Target, a MerR family transcriptional regulator from Micrococcales: MYAISVAAELVGTGQQNLRLYERKGLLEPGCTEGGTRRYSEEDLVTLRRIAELLAQGLNLSGISLVLSLETENTALKNELTHHRARTSTQRRPRADTNADTRGPPQT

Starting binder, a nanobody (VHH): QLQLVESGGGLVQAGGSMRLSCAASRNIYFMYMGWHRQAPGKQRELVAKIQLDHTYYADSVKGRFTISRDNTKNTVYLQMNSLKVEDTAVYYCAALNPSNTEYHWGQGTQVTVSS

Structure prediction before any mutation:
């Protein structure tokens, strides 16, 4: 977890920009009980991605759409991989090697 | 932390209209906002969503429902026209930060459409 000044330096972005991203709902950093902002490693990945997209000429509105699409795409790819793994496992039952065949193998 | 409060639900006759509101505790300008509903004995389903000016509607509500937002009030609306008995459900406001996969949910508001 990083303080806002450290996160800003690591990404090469001003602290006011990090506050703007949070204020507009682009980023949700953690907070201490004293109200101090704390940035995770995932937050730094997001901040670097924002910086890359800014350098490509997108504005913050375009960046919000790209981040939403990339996040959704990653989640869908992970779901598809998990579904394929379960389906592949289920395609090799051991029913003829077991005396009890009341259910499929659990894997 | 982001909190969402739905209001505007209640009882309405079929063919009537109703407007739901979702007030957010902080700015929602870049957030992906939506309305979902859950009828008794059914799975929660997406009804409508909005990000910036881009909208989406489930086929069952297209032409009858309109999602909108007022960023100065941090509020998302669902205008429901030509209501049908099958629109009866608990309606939930949902919000998603663009870099996140877990929704923030409101507590829901009941909509009951009588014939």
């Amino acid at each position: 977890m990083y303080a806002i000044s450290v996160a800003a330096e690591l990404v090469g972005t001003g602290q006011q920009n990090l506050r703007l991203y949070e204020r507009k709902g682009l980023l949700e950093p953690g907070c201490t009980e004293g109200g101090t902002r704390r940035y995770s490693e995932e937050d730094l990945v997001t901040l670097r991605r924002i910086a890359e997209l800014l350098a490509q000429g997108l504005n913050l509105s375009g960046i919000s759409l790209v981040l939403s699409l990339e996040t959704e795409n990653t989640a869908l790819k992970n779901e598809l991989t998990h579904h394929r793994a379960r389906t592949s496992t289920q395609r090799r039952p051991r029913a003829d090697t077991n005396a009890d065949t009341r259910g499929p193998p659990q894997t | 932390q982001l909190q969402l409060v739905e209001s505007g639900g209640g009882l309405v006759q079929a063919g009537g209209s109703m407007r739901l509101s979702c007030a957010a505790s902080r700015n929602i300008y870049f957030m992906y906002m939506g309305w979902h509903r859950q009828a008794p004995g059914k799975q929660r389903e997406l009804v409508a969503k909005i990000q910036l000016d881009h909208t989406y509607y489930a086929d069952s509500v297209k032409g009858r429902f309109t999602i909108s937002r007022d960023n100065t009030k941090n509020t998302v609306y669902l205008q429901m026209n030509s209501l049908k008995v099958e629109d009866t459900a608990v309606y939930y406001c949902a919000a998603l930060n663009p870099s996140n996969t877990e929704y923030h949910w409101g507590q829901g508001t009941q909509v009951t459409v009588s014939s």

The site combines a target loop, Gly25 to Pro29, with neighboring helices. The binder's CDR1 lies along target Glu22 to Leu26 and reaches Leu60, Ser61 and Ser64. CDR2 rests around target Leu65, while CDR3 spans the loop, Thr46 and the helix from Ser64 to Thr71. Numbering runs sequentially along each chain and follows no antibody scheme.

Each mutation's effect is inferred from a predicted interface, so structures and outcomes alike are computed, not measured.

## Design 1: position 100

The first mutation takes binder asparagine 100 to arginine. The asparagine, in CDR3, only grazes target Glu28 and Thr71.

The calculation favors this design over the start, making it the running best. Arg100 hydrogen-bonds to the backbone of target Glu28 and forms a salt bridge with Asp43. Its length and positive charge probably let it engage an acid that asparagine cannot reach.

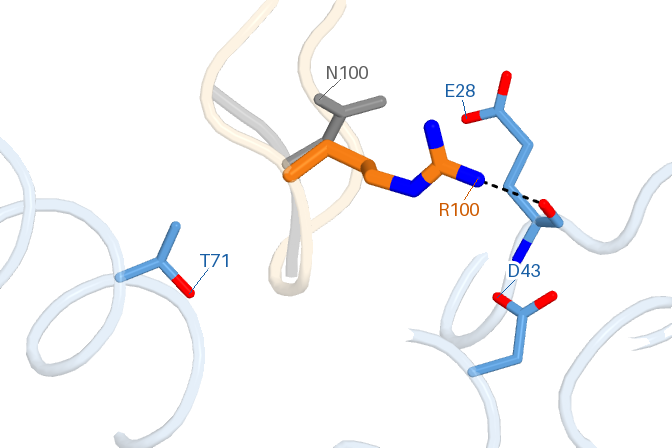
Binder asparagine 100 (gray) to arginine (orange), with target Glu28, Asp43 and Thr71 in blue. Here and below, any dashes link polar atoms that lie close in one sampled model; only those that persist from model to model count as bonds in the text.

## Design 2: position 29

With Arg100 in place, this design changes binder tyrosine 29 to asparagine. The CDR1 tyrosine lies against target Lys24.

The mutation is strongly disfavored, and no reliable pose emerges. An aromatic ring can cover the hydrocarbon stem of a lysine, which a short amide may be unable to do.

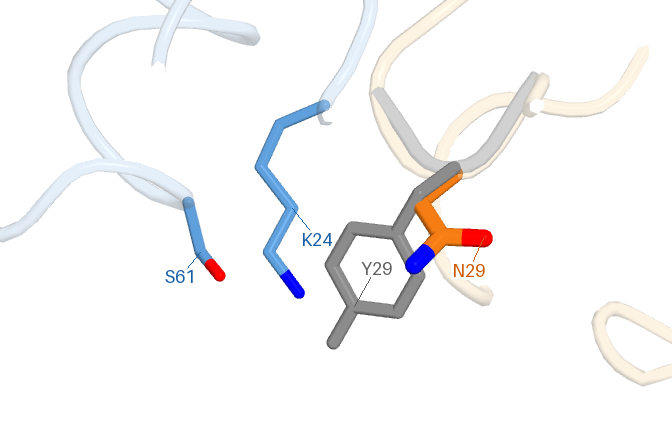
Binder tyrosine 29 to asparagine, with target Lys24 and Ser61.

## Design 3: position 98

In CDR3, the mutation is proline 98 to valine. The proline sits against target Leu26, Ser64 and Ser68, and its backbone hydrogen-bonds to Thr71.

The calculation heavily disfavors valine and cannot place the binder with confidence. Both residues are small and nonpolar, so proline's restraint on the loop backbone may be what is missing.

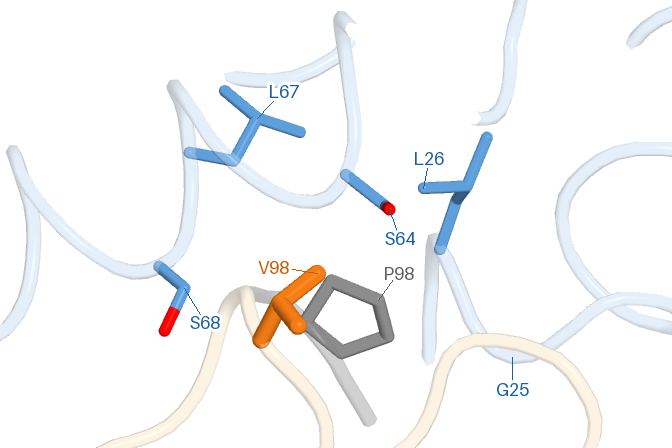
Binder proline 98 to valine, with target Leu26, Ser64, Leu67 and Ser68.

## Design 4: position 29

Changing binder tyrosine 29 to serine puts a small hydroxyl side chain in place of the ring that meets target Lys24.

Against the running best, this is strongly disfavored, and the pose is uncertain. A hydroxyl alone seems a poor substitute for tyrosine: both small polar replacements point to a need for its bulk or its ring.

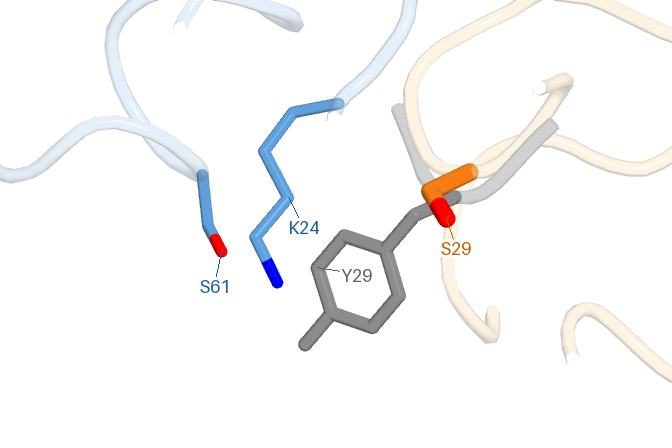
Binder tyrosine 29 to serine, with target Lys24 and Ser61.

## Design 5: positions 98 and 100

Two CDR3 mutations come together, proline 98 to serine and arginine 100 to asparagine. The proline contacts target Leu26, Ser64, Ser68 and Thr71, while the arginine engages Glu28 and Asp43.

The pair is disfavored by a wide margin and yields no dependable pose. Restoring asparagine undoes an earlier gain, and serine may loosen the loop, but this comparison does not separate their costs.

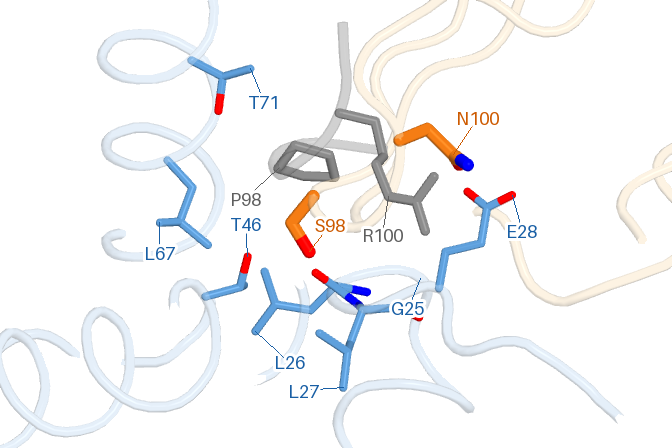
Binder proline 98 to serine and arginine 100 to asparagine, overlaid on the earlier pose, with target Leu26, Glu28, Leu67 and Thr71.

## Design 6: position 97

Mutating binder asparagine 97 to glycine removes a CDR3 side chain that hydrogen-bonds to the backbone of target Gly25 and touches Leu27 and Glu28.

The calculation is essentially indifferent, and the running best keeps asparagine. Glycine merely brushes target Gly25 and Glu28, and binder Pro98 loses its contact with target Ser68. The asparagine's contacts apparently add little overall, so a hydrogen bond seen in a model need not be an important one.

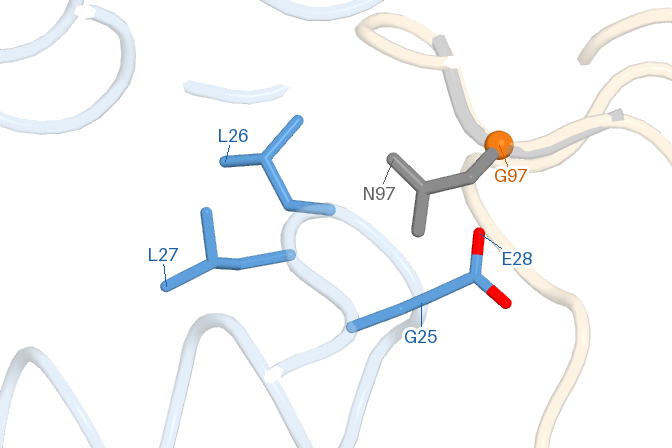
Binder asparagine 97 to glycine, with target Gly25 through Glu28.

## Design 7: position 30

This design takes binder phenylalanine 30 to leucine. The CDR1 phenylalanine nestles among target Lys24, Leu26, Leu60, Ser61 and Ser64, and shares a backbone-to-backbone hydrogen bond with Lys24.

Leucine is disfavored by the calculation, with a pose too uncertain to describe. It keeps the hydrophobic character, but probably fills this pocket less well than a broad, flat ring.

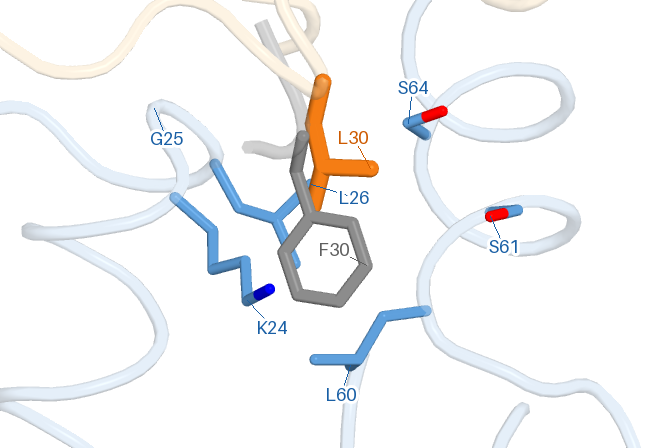
Binder phenylalanine 30 to leucine, with target Lys24, Leu26, Leu60 and Ser64.

## Design 8: position 30

Next comes binder phenylalanine 30 to tryptophan, enlarging the ring that sits between target Leu26 and the helix bearing Leu60 and Ser64.

The calculation strongly disfavors it and gives no trustworthy placement. Aromatic character alone seems insufficient, and the double ring may be too large for the space.

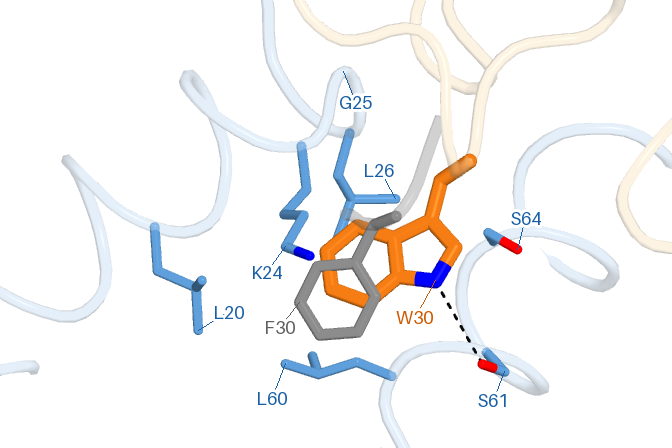
Binder phenylalanine 30 to tryptophan, with target Leu20, Lys24, Leu26 and Leu60.

## Design 9: position 30

Binder phenylalanine 30 to valine exchanges the same ring, beside target Leu26 and Leu60, for a short branched side chain.

This design is also heavily disfavored, and its pose is unresolved. Valine likely leaves even more space empty than leucine does. Together, these replacements suggest a pocket that selects for size and shape.

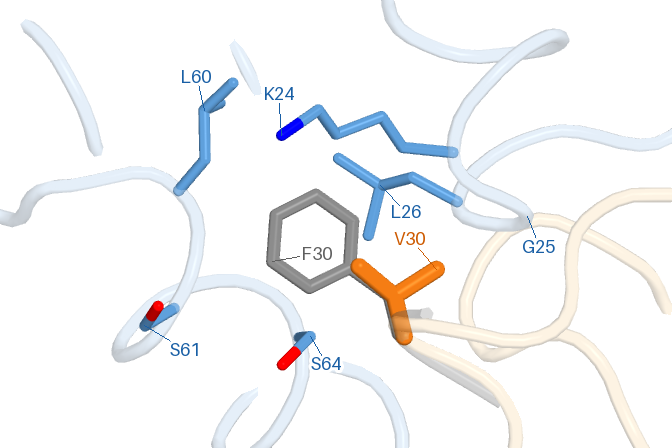
Binder phenylalanine 30 to valine, overlaid on the earlier pose, with target Lys24, Leu26, Leu60 and Ser64.

## Design 10: positions 31 and 32

CDR1 receives methionine 31 to arginine and tyrosine 32 to alanine. The methionine rests on target Gly25, and the tyrosine has no consistent contact with the target.

The pair is favored by the calculation, and both mutations join Arg100 in the running best. Arg31 hydrogen-bonds to the backbone of target Gly25 and forms a salt bridge with Glu28, while Ala32 just reaches target Ser68.

The binder also shifts. Its Lys49 pairs with target Glu72, its Leu96 meets target Ser68 and Thr71, and its Asn97 lets go of the target loop. The new polar bonds may explain the gain, but so may the room left by the tyrosine, and neither mutation can take sole credit.

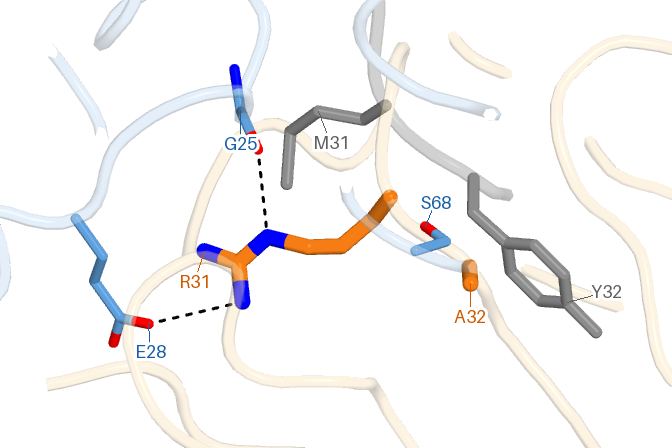
Binder methionine 31 to arginine and tyrosine 32 to alanine, with target Gly25, Glu28 and Ser68.

## Design 11: positions 49 and 98

Here the mutations are lysine 49 to histidine in CDR2 and proline 98 to tyrosine in CDR3. In the current pose, the lysine forms a salt bridge with target Glu72 and the proline touches target Leu26 and Leu27.

The calculation has no clear preference, so neither mutation is kept. His49 makes no lasting contact, while Tyr98 lies against target Leu26, Leu67 and Ser68. The pose moves, and binder Asn97 gains a hydrogen bond to target Glu28. Tyrosine's broad surface may offset what is lost, so proline is replaceable in at least this setting.

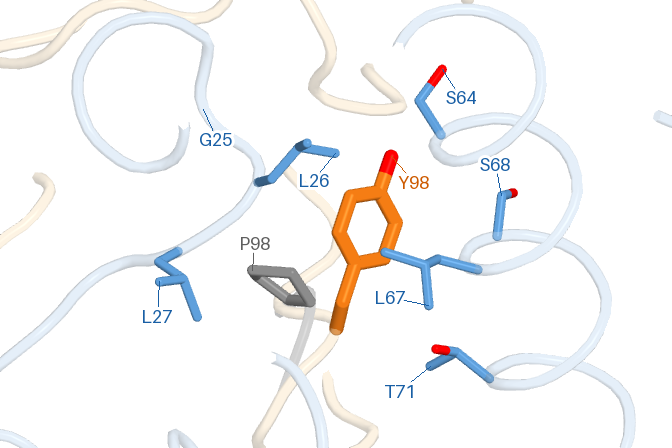
Binder proline 98 to tyrosine, with target Leu26, Leu67 and Ser68.

## Design 12: positions 27 and 103

This design combines asparagine 27 to aspartate in CDR1 with tyrosine 103 to tryptophan in CDR3. The asparagine contacts target Arg23 and Lys24 and hydrogen-bonds to the Arg23 backbone. The tyrosine only skims target Glu72.

The combination is disfavored. Asp27 forms a salt bridge with target Lys24, and Trp103 stays marginal. Binder Arg31 and Pro98 gain contacts, but binder Phe30 loses its backbone bond to target Lys24, and binder Ser99 leaves target Glu42. The new charge pair may not repay the lost backbone bonds, although the tryptophan could also contribute.

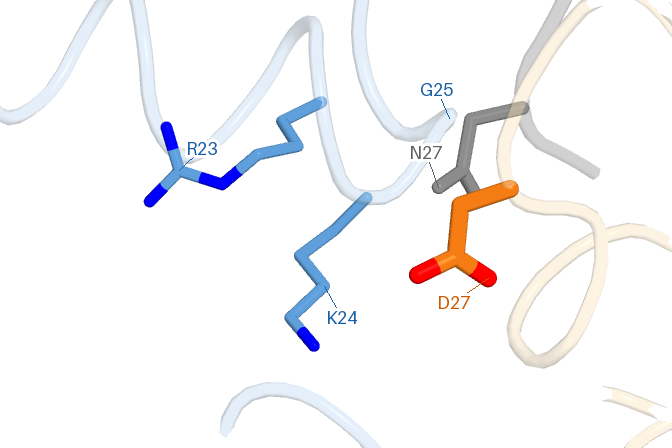
Binder asparagine 27 to aspartate, with target Arg23, Lys24 and Gly25.

## Design 13: positions 30 and 101

Two acids enter the binder, through phenylalanine 30 to glutamate and threonine 101 to glutamate. The phenylalanine occupies the pocket at target Leu26 and Leu60, and the CDR3 threonine touches target Thr74.

The calculation disfavors this design. In a shifted pose, Glu30 forms a salt bridge with target Lys24 but gives up the rest of the pocket, while Glu101 meets target Thr71 and Thr74. Binder Arg31 and Ser99 lose hydrogen bonds and gain packing contacts. Lost nonpolar packing is a plausible cause, consistent with the other position 30 variants, though it is not isolated here.

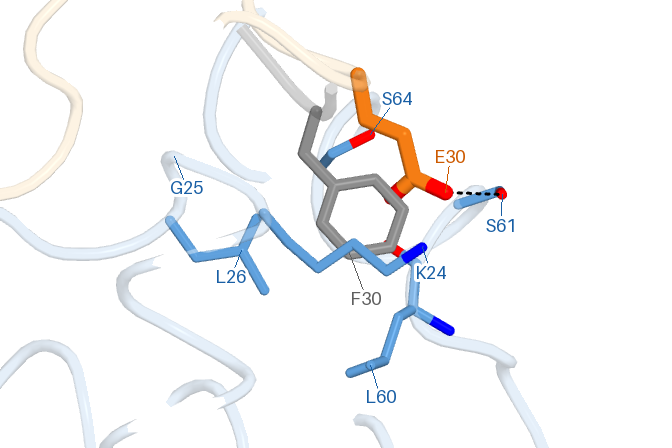
Binder phenylalanine 30 to glutamate, with target Lys24, Leu26, Leu60 and Ser64.

## Design 14: position 54

In CDR2, histidine 54 to methionine replaces a ring that leans on target Leu65.

The result is about neutral, and histidine stays. Methionine touches the same leucine, and binder Pro98 picks up a contact with target Glu28. Either side chain seems to supply enough surface here.

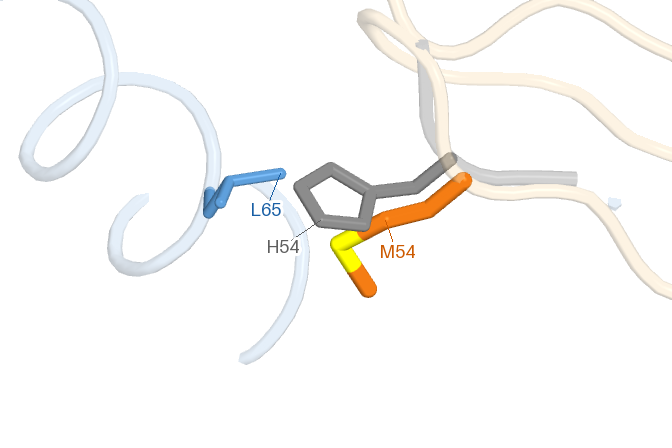
Binder histidine 54 to methionine, with target Leu65.

## Design 15: position 31

The mutation is binder arginine 31 to tyrosine. The arginine hydrogen-bonds to the backbone of target Gly25 and pairs with the charge of Glu28.

Tyrosine is favored by the calculation and enters the running best. It lies against target Gly25 and Glu28 and hydrogen-bonds to the latter. As the pose shifts, binder Phe30 reaches target Gly25 and binder Asn97 recovers its bond to that residue, while binder Lys49 and Leu96 lose the contacts gained in design 10. Positive charge thus appears unnecessary. Tyrosine may suit this loop because it combines packing, as methionine offers, with a polar bond, as arginine offers.

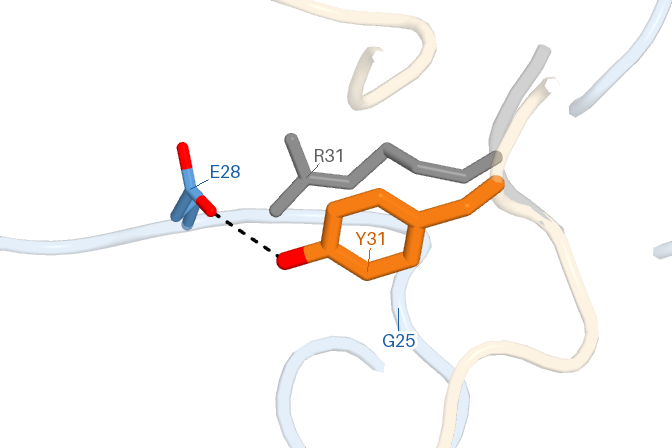
Binder arginine 31 to tyrosine, with target Gly25 and Glu28.

## Design 16: position 98

Binder proline 98 to valine returns, now alongside Tyr31 and Ala32. Here the proline contacts target Ser64, Leu67 and Ser68, with a backbone hydrogen bond to Thr71.

The calculation strongly disfavors the mutation. Valine nevertheless keeps those contacts and adds target Leu26, while binder Tyr31 loses its packing against target Glu28. The contacts hardly explain so large a drop, which may reflect how poorly valine suits this loop's conformation.

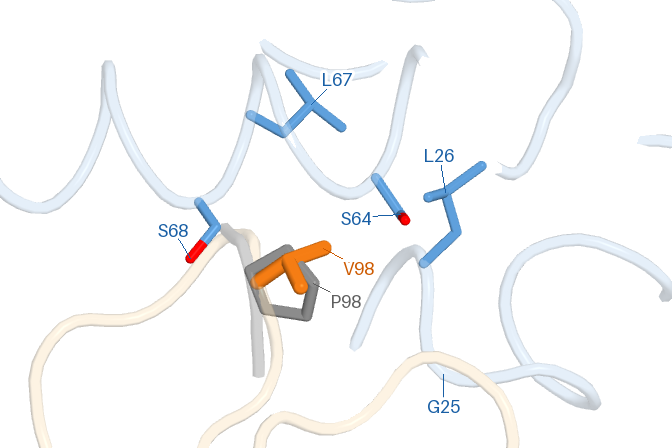
Binder proline 98 to valine, with target Leu26, Ser64, Leu67 and Ser68.

## What the predictions favor

The overall best is design 15: QLQLVESGGGLVQAGGSMRLSCAASRNIYFYAMGWHRQAPGKQRELVAKIQLDHTYYADSVKGRFTISRDNTKNTVYLQMNSLKVEDTAVYYCAALNPSRTEYHWGQGTQVTVSS

It differs from the start by methionine 31 to tyrosine, tyrosine 32 to alanine and asparagine 100 to arginine. The calculation strongly favors it over the start, although its predicted interface is only moderately confident.

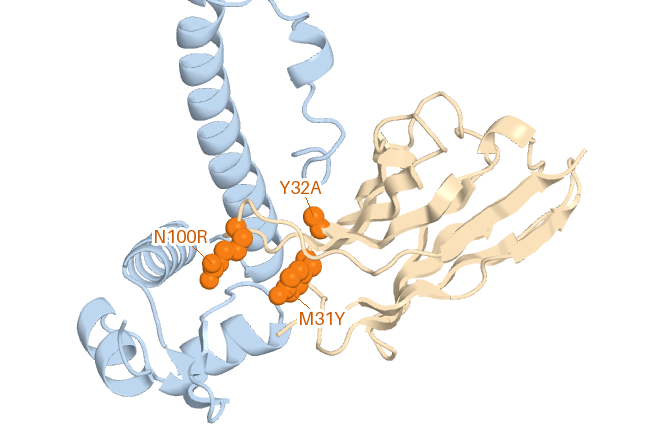
The final complex, with the target in pale blue, the binder in pale orange and side chains that differ from the start as orange spheres.

In CDR1, the predictions favor three consecutive aromatic residues: Tyr29 against target Lys24, Phe30 in the pocket lined by target Leu26 and Leu60, and Tyr31 over target Gly25 and Glu28. Binder Ala32 accompanies them, but its own contribution is untested. In CDR3, they favor Pro98 against the target helix and a long, positive Arg100 reaching target Asp43. Binder positions 54 and 97 appear more forgiving.

The binder changes to avoid are small polar residues at 29, smaller, larger or acidic replacements for Phe30, and valine at 98, where tyrosine is tolerated in one paired design. A new salt bridge is not enough by itself: the predictions disfavor the designs that gain one with target Lys24 while giving up nearby backbone hydrogen bonds or pocket packing.